# Antibody substitutions along an acidic strand of a DUF2188 protein

A glutamate sits where a loop runs into a strand of the target, a DUF2188 domain-containing protein from Bacillales. Both chains of the starting antibody Fv converge on it.

Target: MKTFSVVPDANETSWYVKLEDVAPEEVYGSKDDALSAAEQMAKENTPSKVEIRDKDDNIQEEKRF

Starting Fv: VH: QVQLVQSGAEVKKPGSSVKVSCKASGGSVRDLVISWVRQAPGQGLEWMGWILPAFGTTNYAQKFQGRVIITADESSNTAYMELNSLKSEDTAVYYCAKDNSEPLNPGRYRLNGAFDIWGQGTMVTVSS VL: DIVLTQTPLSLPVSLGDQASISCRSSQSLVTYNGENRLHWYLQKPGQSPKLLIYKASNRFSGVPDRFSGSGSGTDFTLKISRVEAEDLGVYFCSQGGDFFRTTFGAGTKLELK

All structures and outcomes here come from computation, not experiment. Numbering is sequential along each chain. Antibody residues carry VH or VL, and unprefixed residues belong to the target.

That glutamate is E25. VH CDR-H3 pairs backbone to backbone with E25, V27 and G29, while VH R108 and VH R110 form salt bridges with E26. VL F99 and VL F100 rest on Y16 and P24. Each design is compared with its parent, the best design so far.

## 1. VH G113N

VH G113N raises computed binding. Neither residue at this CDR-H3 position holds a steady target contact, so the effect is probably indirect. VH R110 gains a salt bridge with E25 and VL F100 reaches E26 and V27, while VL N33 loses a backbone hydrogen bond to E25. This design becomes the parent.

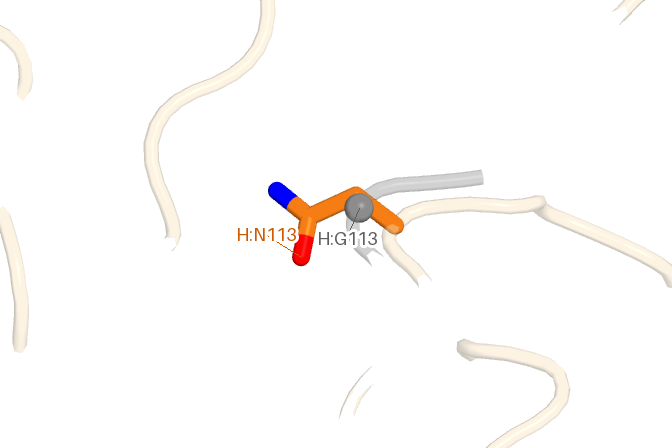
VH G113N, old side chain gray and new orange, with no target residue (blue in other close-ups) near enough to draw. Here and below, any dashes link polar atoms that lie close in one sampled model; the text follows the consensus of the predictions, so the two can differ.

## 2. VH Y109N and VH L111F

With VH Y109N and VH L111F, computed binding drops sharply. Both CDR-H3 positions keep their backbone hydrogen bonds, to V27 and E25 respectively, and the phenylalanine lies against V27 as the leucine does. The contacts do not explain the loss.

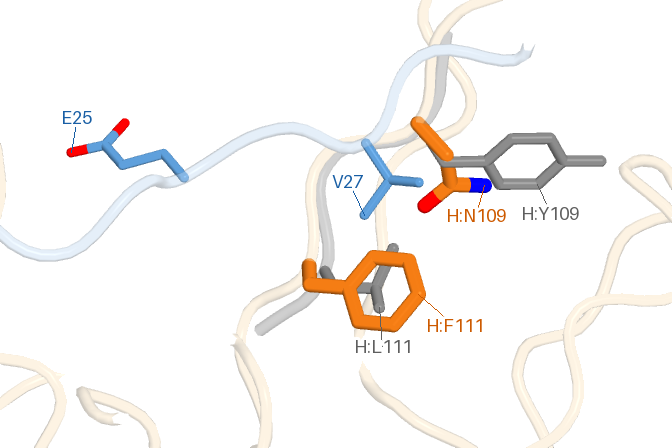
VH Y109N and VH L111F with E25 and V27.

## 3. VH G56H and VH T57H

VH G56H and VH T57H send computed binding far down. In CDR-H2, VH 56 still only grazes T13, while VH 57 keeps S14 and trades its T13 hydrogen bond for one to D9. Two rings may be too bulky here, or the loop may need glycine's flexibility.

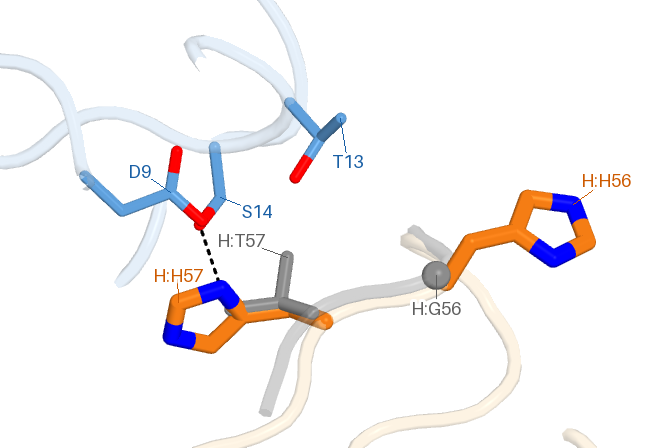
VH G56H and VH T57H with D9, T13 and S14.

## 4. VH T57S

VH T57S leaves computed binding about level. Serine gives up the contacts with S14 but still hydrogen-bonds to T13, suggesting that a small hydroxyl is enough. The parent stays.

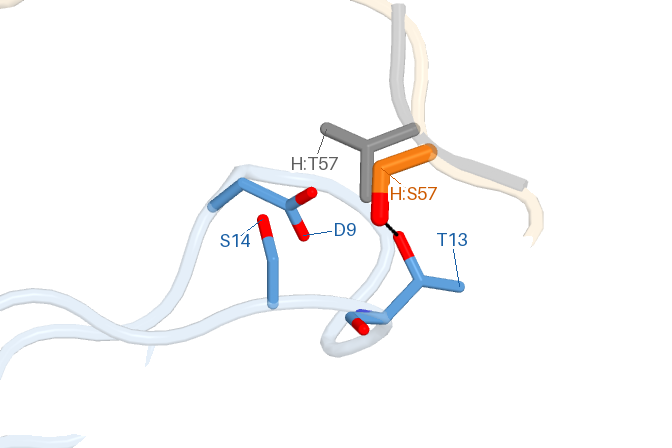
VH T57S with D9, T13 and S14.

## 5. VL T31K and VL E35Y

Computed binding goes down with VL T31K and VL E35Y in CDR-L1. The lysine only brushes V22, losing threonine's hydrogen bond and packing with E25. The tyrosine removes a negative charge near E25 but finds no lasting contact. The salt bridge from VH R110 to E25 also disappears, and neither substitution can be singled out.

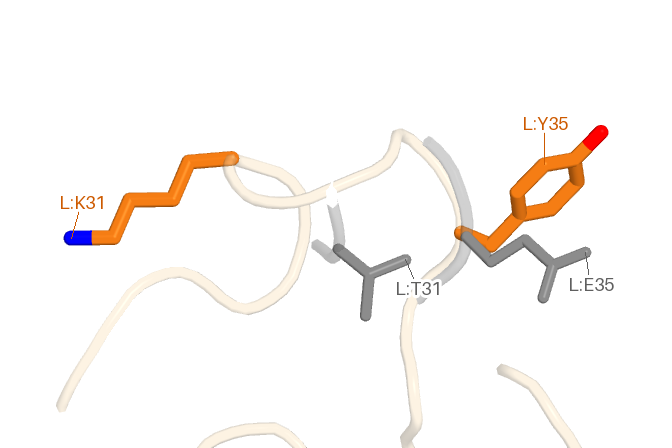
VL T31K and VL E35Y, with the parent laid onto the new pose and no target residue near enough to draw.

## 6. VH R108A and VH L111K

Combining VH R108A with VH L111K lowers computed binding. Alanine still touches Y28 but cannot form the salt bridge to E26, a plausible cost on this acidic surface. The lysine preserves leucine's contacts with E25 and V27, though it may share the blame.

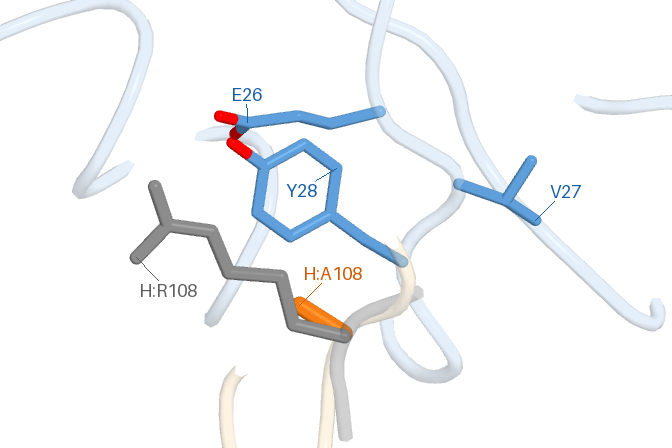
VH R108A with E26, V27 and Y28.

## 7. VH P103R and VL T31G

For VH P103R with VL T31G, computed binding goes up. VH 103, in CDR-H3, has no stable target contact before or after. Glycine gives up threonine's hydrogen bond to E25, and VH R110 loses its bridge to that residue. Added positive charge or looser loops might help, but the contacts show no cause. Both substitutions carry forward.

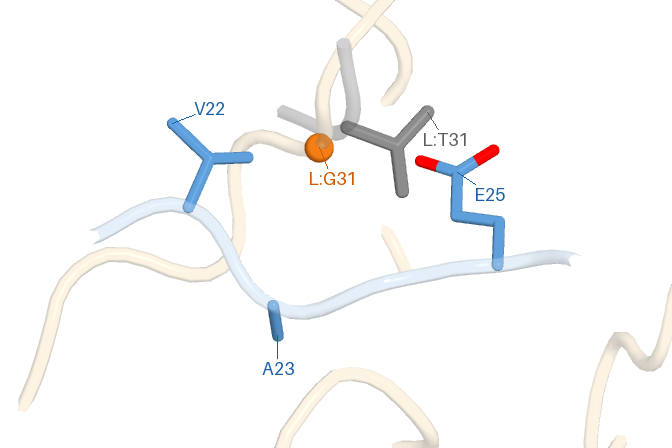
VL T31G with V22, A23 and E25.

## 8. VH Y109E

VH Y109E alone reduces computed binding. The backbone bond to V27 survives, and VH L52 and VH T57 even gain contacts with V27 and D9. A carboxylate may be unwelcome near the acidic strand, or the tyrosine may support the loop's shape.

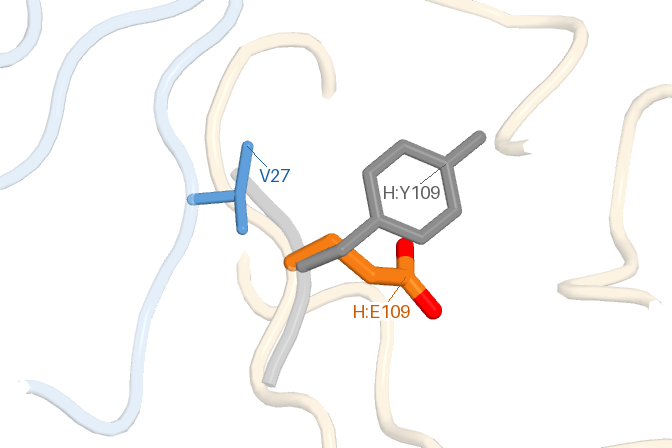
VH Y109E with V27.

## 9. VH Y109F and VH L111F

Computed binding falls steeply with VH Y109F and VH L111F. Both positions retain their contacts, but VH L104 slips off E26. VH L111F is shared with design 2, which casts suspicion on its bulk, although the tyrosine is also missing both times.

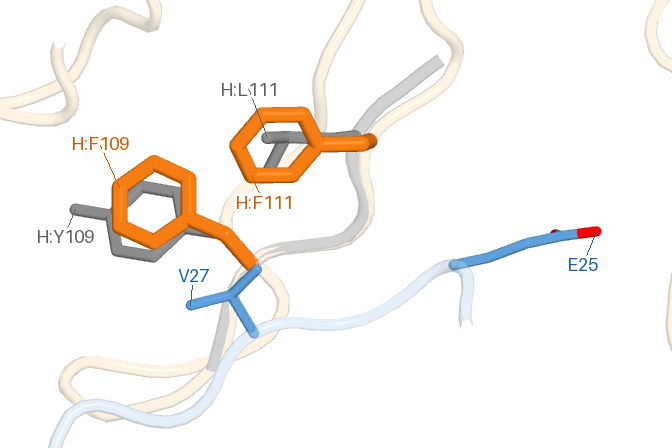
VH Y109F and VH L111F with E25 and V27.

## 10. VH T57S and VL Y32D

VH T57S together with VL Y32D lifts computed binding. Serine keeps the hydrogen bonds to T13 and S14. In CDR-L1, the tyrosine's packing against L19 gives way to glancing contact with V22 and P24, while VL K55 gains a salt bridge to E25 and VL F99 reaches V22. As VH T57S is neutral in design 4, VL Y32D is the likelier cause, perhaps by letting the light chain resettle. This is the new parent.

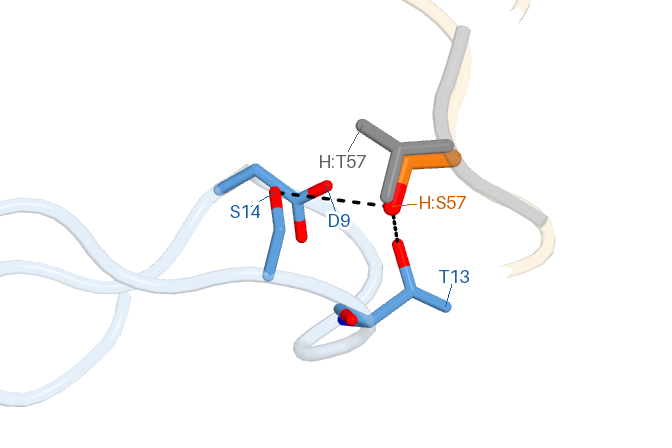
VH T57S with D9, T13 and S14.

## 11. VH F55I and VH R108K

VH F55I and VH R108K bring a large fall in computed binding. Isoleucine in CDR-H2 keeps V27 and G29 but misses Y28. Lysine lies against E26 and Y28 without arginine's salt bridge, and VH S57 shifts a hydrogen bond from T13 to D9. The ring, the guanidinium group or both may matter.

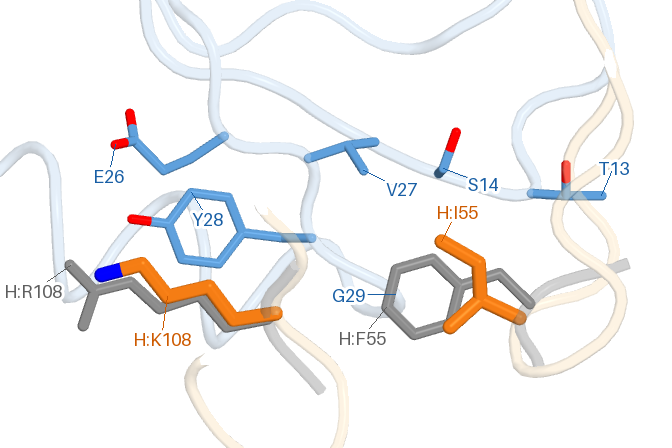
VH F55I and VH R108K with E26, V27, Y28 and G29.

## 12. VH Y109R

Under VH Y109R, computed binding goes down heavily. The V27 backbone bond persists, but VL K55 loses its bridge to E25 and VL D32 moves near that like charge. Since both charges fare poorly at VH 109, a structural role for tyrosine fits better than simple electrostatics.

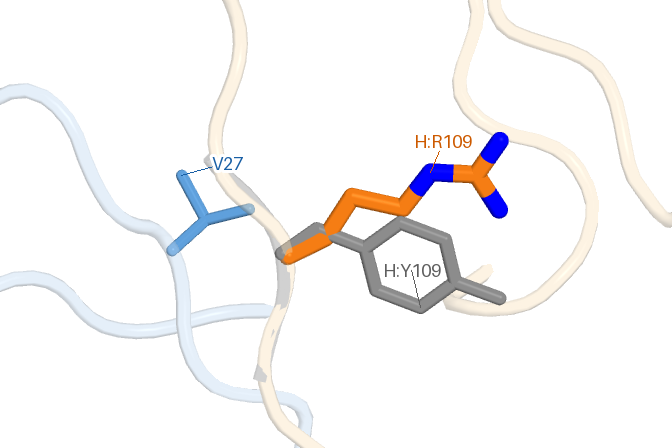
VH Y109R with V27.

## 13. VH S57T

Reverting with VH S57T barely moves computed binding. Threonine keeps both hydrogen bonds and restores packing on S14, to no evident benefit. This supports VL Y32D as the source of the gain in design 10. Serine stays in the parent.

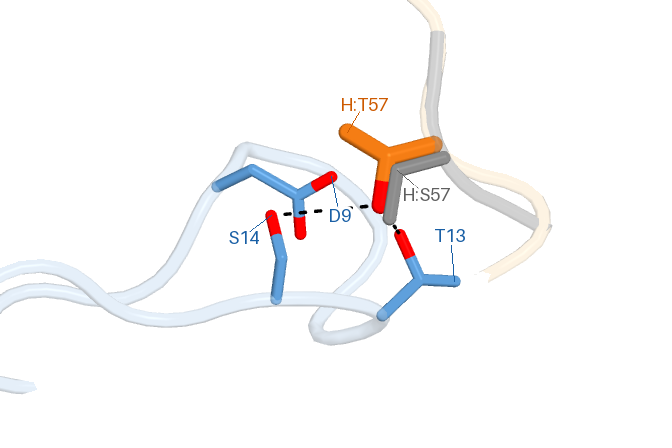
VH S57T with D9, T13 and S14.

## 14. VH L111R and VL F99I

Pairing VH L111R with VL F99I cuts computed binding severely. Arginine keeps the E25 backbone bond and touches V27. In CDR-L3, isoleucine holds Y16 and P24 but leaves K18, V22 and A23 for E25 through V27. VL D32 approaches E25, and several neighboring contacts are lost. The interface appears to shift, and either substitution could be responsible.

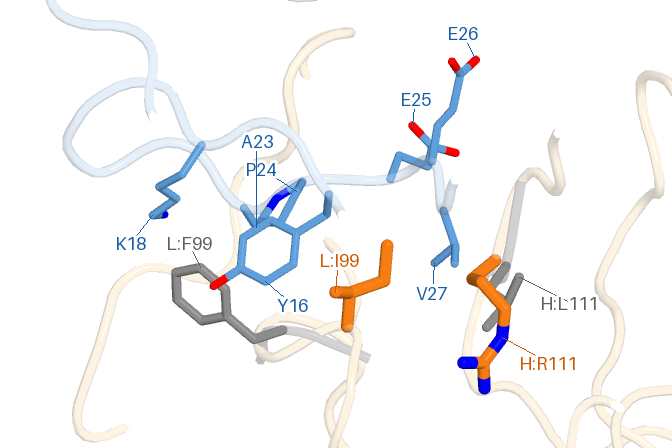
VH L111R and VL F99I with Y16, K18, P24, E25 and V27.

## 15. VH Y109H and VL K55H

Computed binding declines with VH Y109H and VL K55H. The V27 backbone bond again holds. In CDR-L2, a mostly neutral histidine reduces the E25 salt bridge to a hydrogen bond. That may contribute, but so may losing the tyrosine.

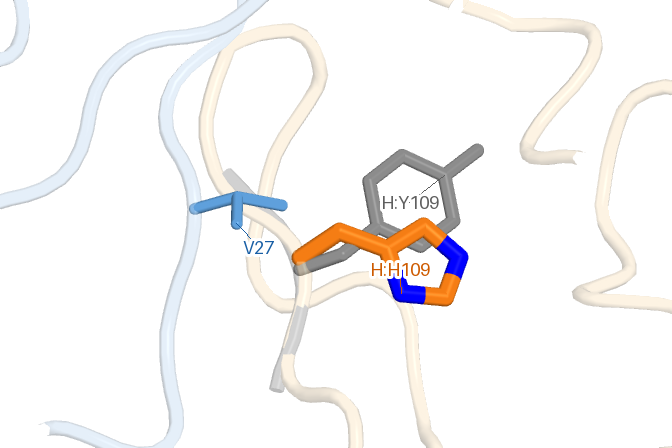
VH Y109H with V27.

## 16. VL G31K

With VL G31K, computed binding is essentially unchanged. Where glycine only skims V22, lysine hydrogen-bonds to the A23 backbone and lies against E25. However, VL R37 loses its A23 bond, VL K55 its E25 bridge and VL F99 its K18 contact, so gains and losses seem to cancel. The parent stands.

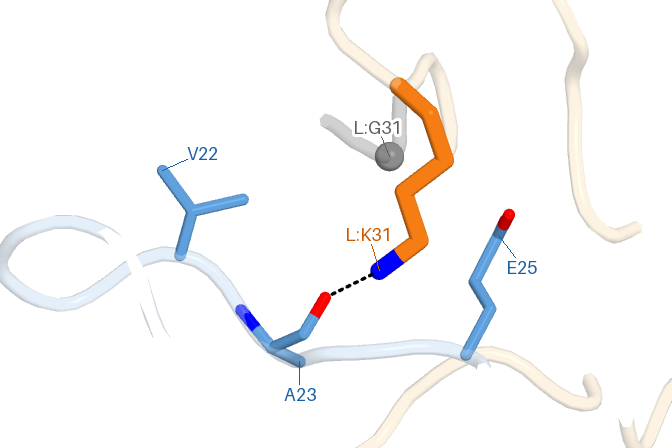
VL G31K with V22, A23 and E25.

## What this target wants

Design 10 is the best overall, carrying VH T57S, VH P103R, VH G113N, VL T31G and VL Y32D. Its computed binding is far above that of the start, and its interface is predicted with confidence.

Final Fv: VH: QVQLVQSGAEVKKPGSSVKVSCKASGGSVRDLVISWVRQAPGQGLEWMGWILPAFGSTNYAQKFQGRVIITADESSNTAYMELNSLKSEDTAVYYCAKDNSERLNPGRYRLNNAFDIWGQGTMVTVSS VL: DIVLTQTPLSLPVSLGDQASISCRSSQSLVGDNGENRLHWYLQKPGQSPKLLIYKASNRFSGVPDRFSGSGSGTDFTLKISRVEAEDLGVYFCSQGGDFFRTTFGAGTKLELK

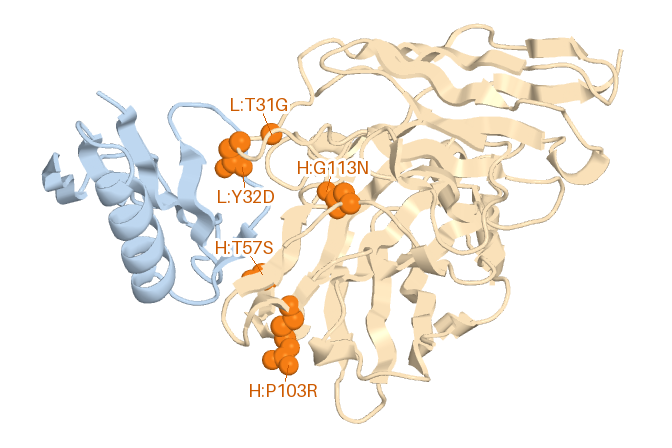
The final complex, target pale blue and antibody pale orange, with substituted side chains as orange spheres.

The predictions favor a CDR-H3 whose backbone pairs with E25, V27 and G29, flanked by positive side chains: VH R108 and VH R110 for E26, and VL R37 and VL K55 for E25. They favor aromatic cover from VH F55 over V27 to G29, and from VL F99 and VL F100 over Y16 and P24. Serine or threonine serves at VH 57, beside T13 and S14, and aspartate is preferred to tyrosine at VL 32 despite making less contact.

Avoid replacing VH Y109, even though its visible bond uses only backbone. On evidence from paired substitutions alone, also avoid larger or charged residues in place of VH L111, histidines at VH 56 and VH 57, and giving up VH R108 or the rings at VH 55 and VL 99.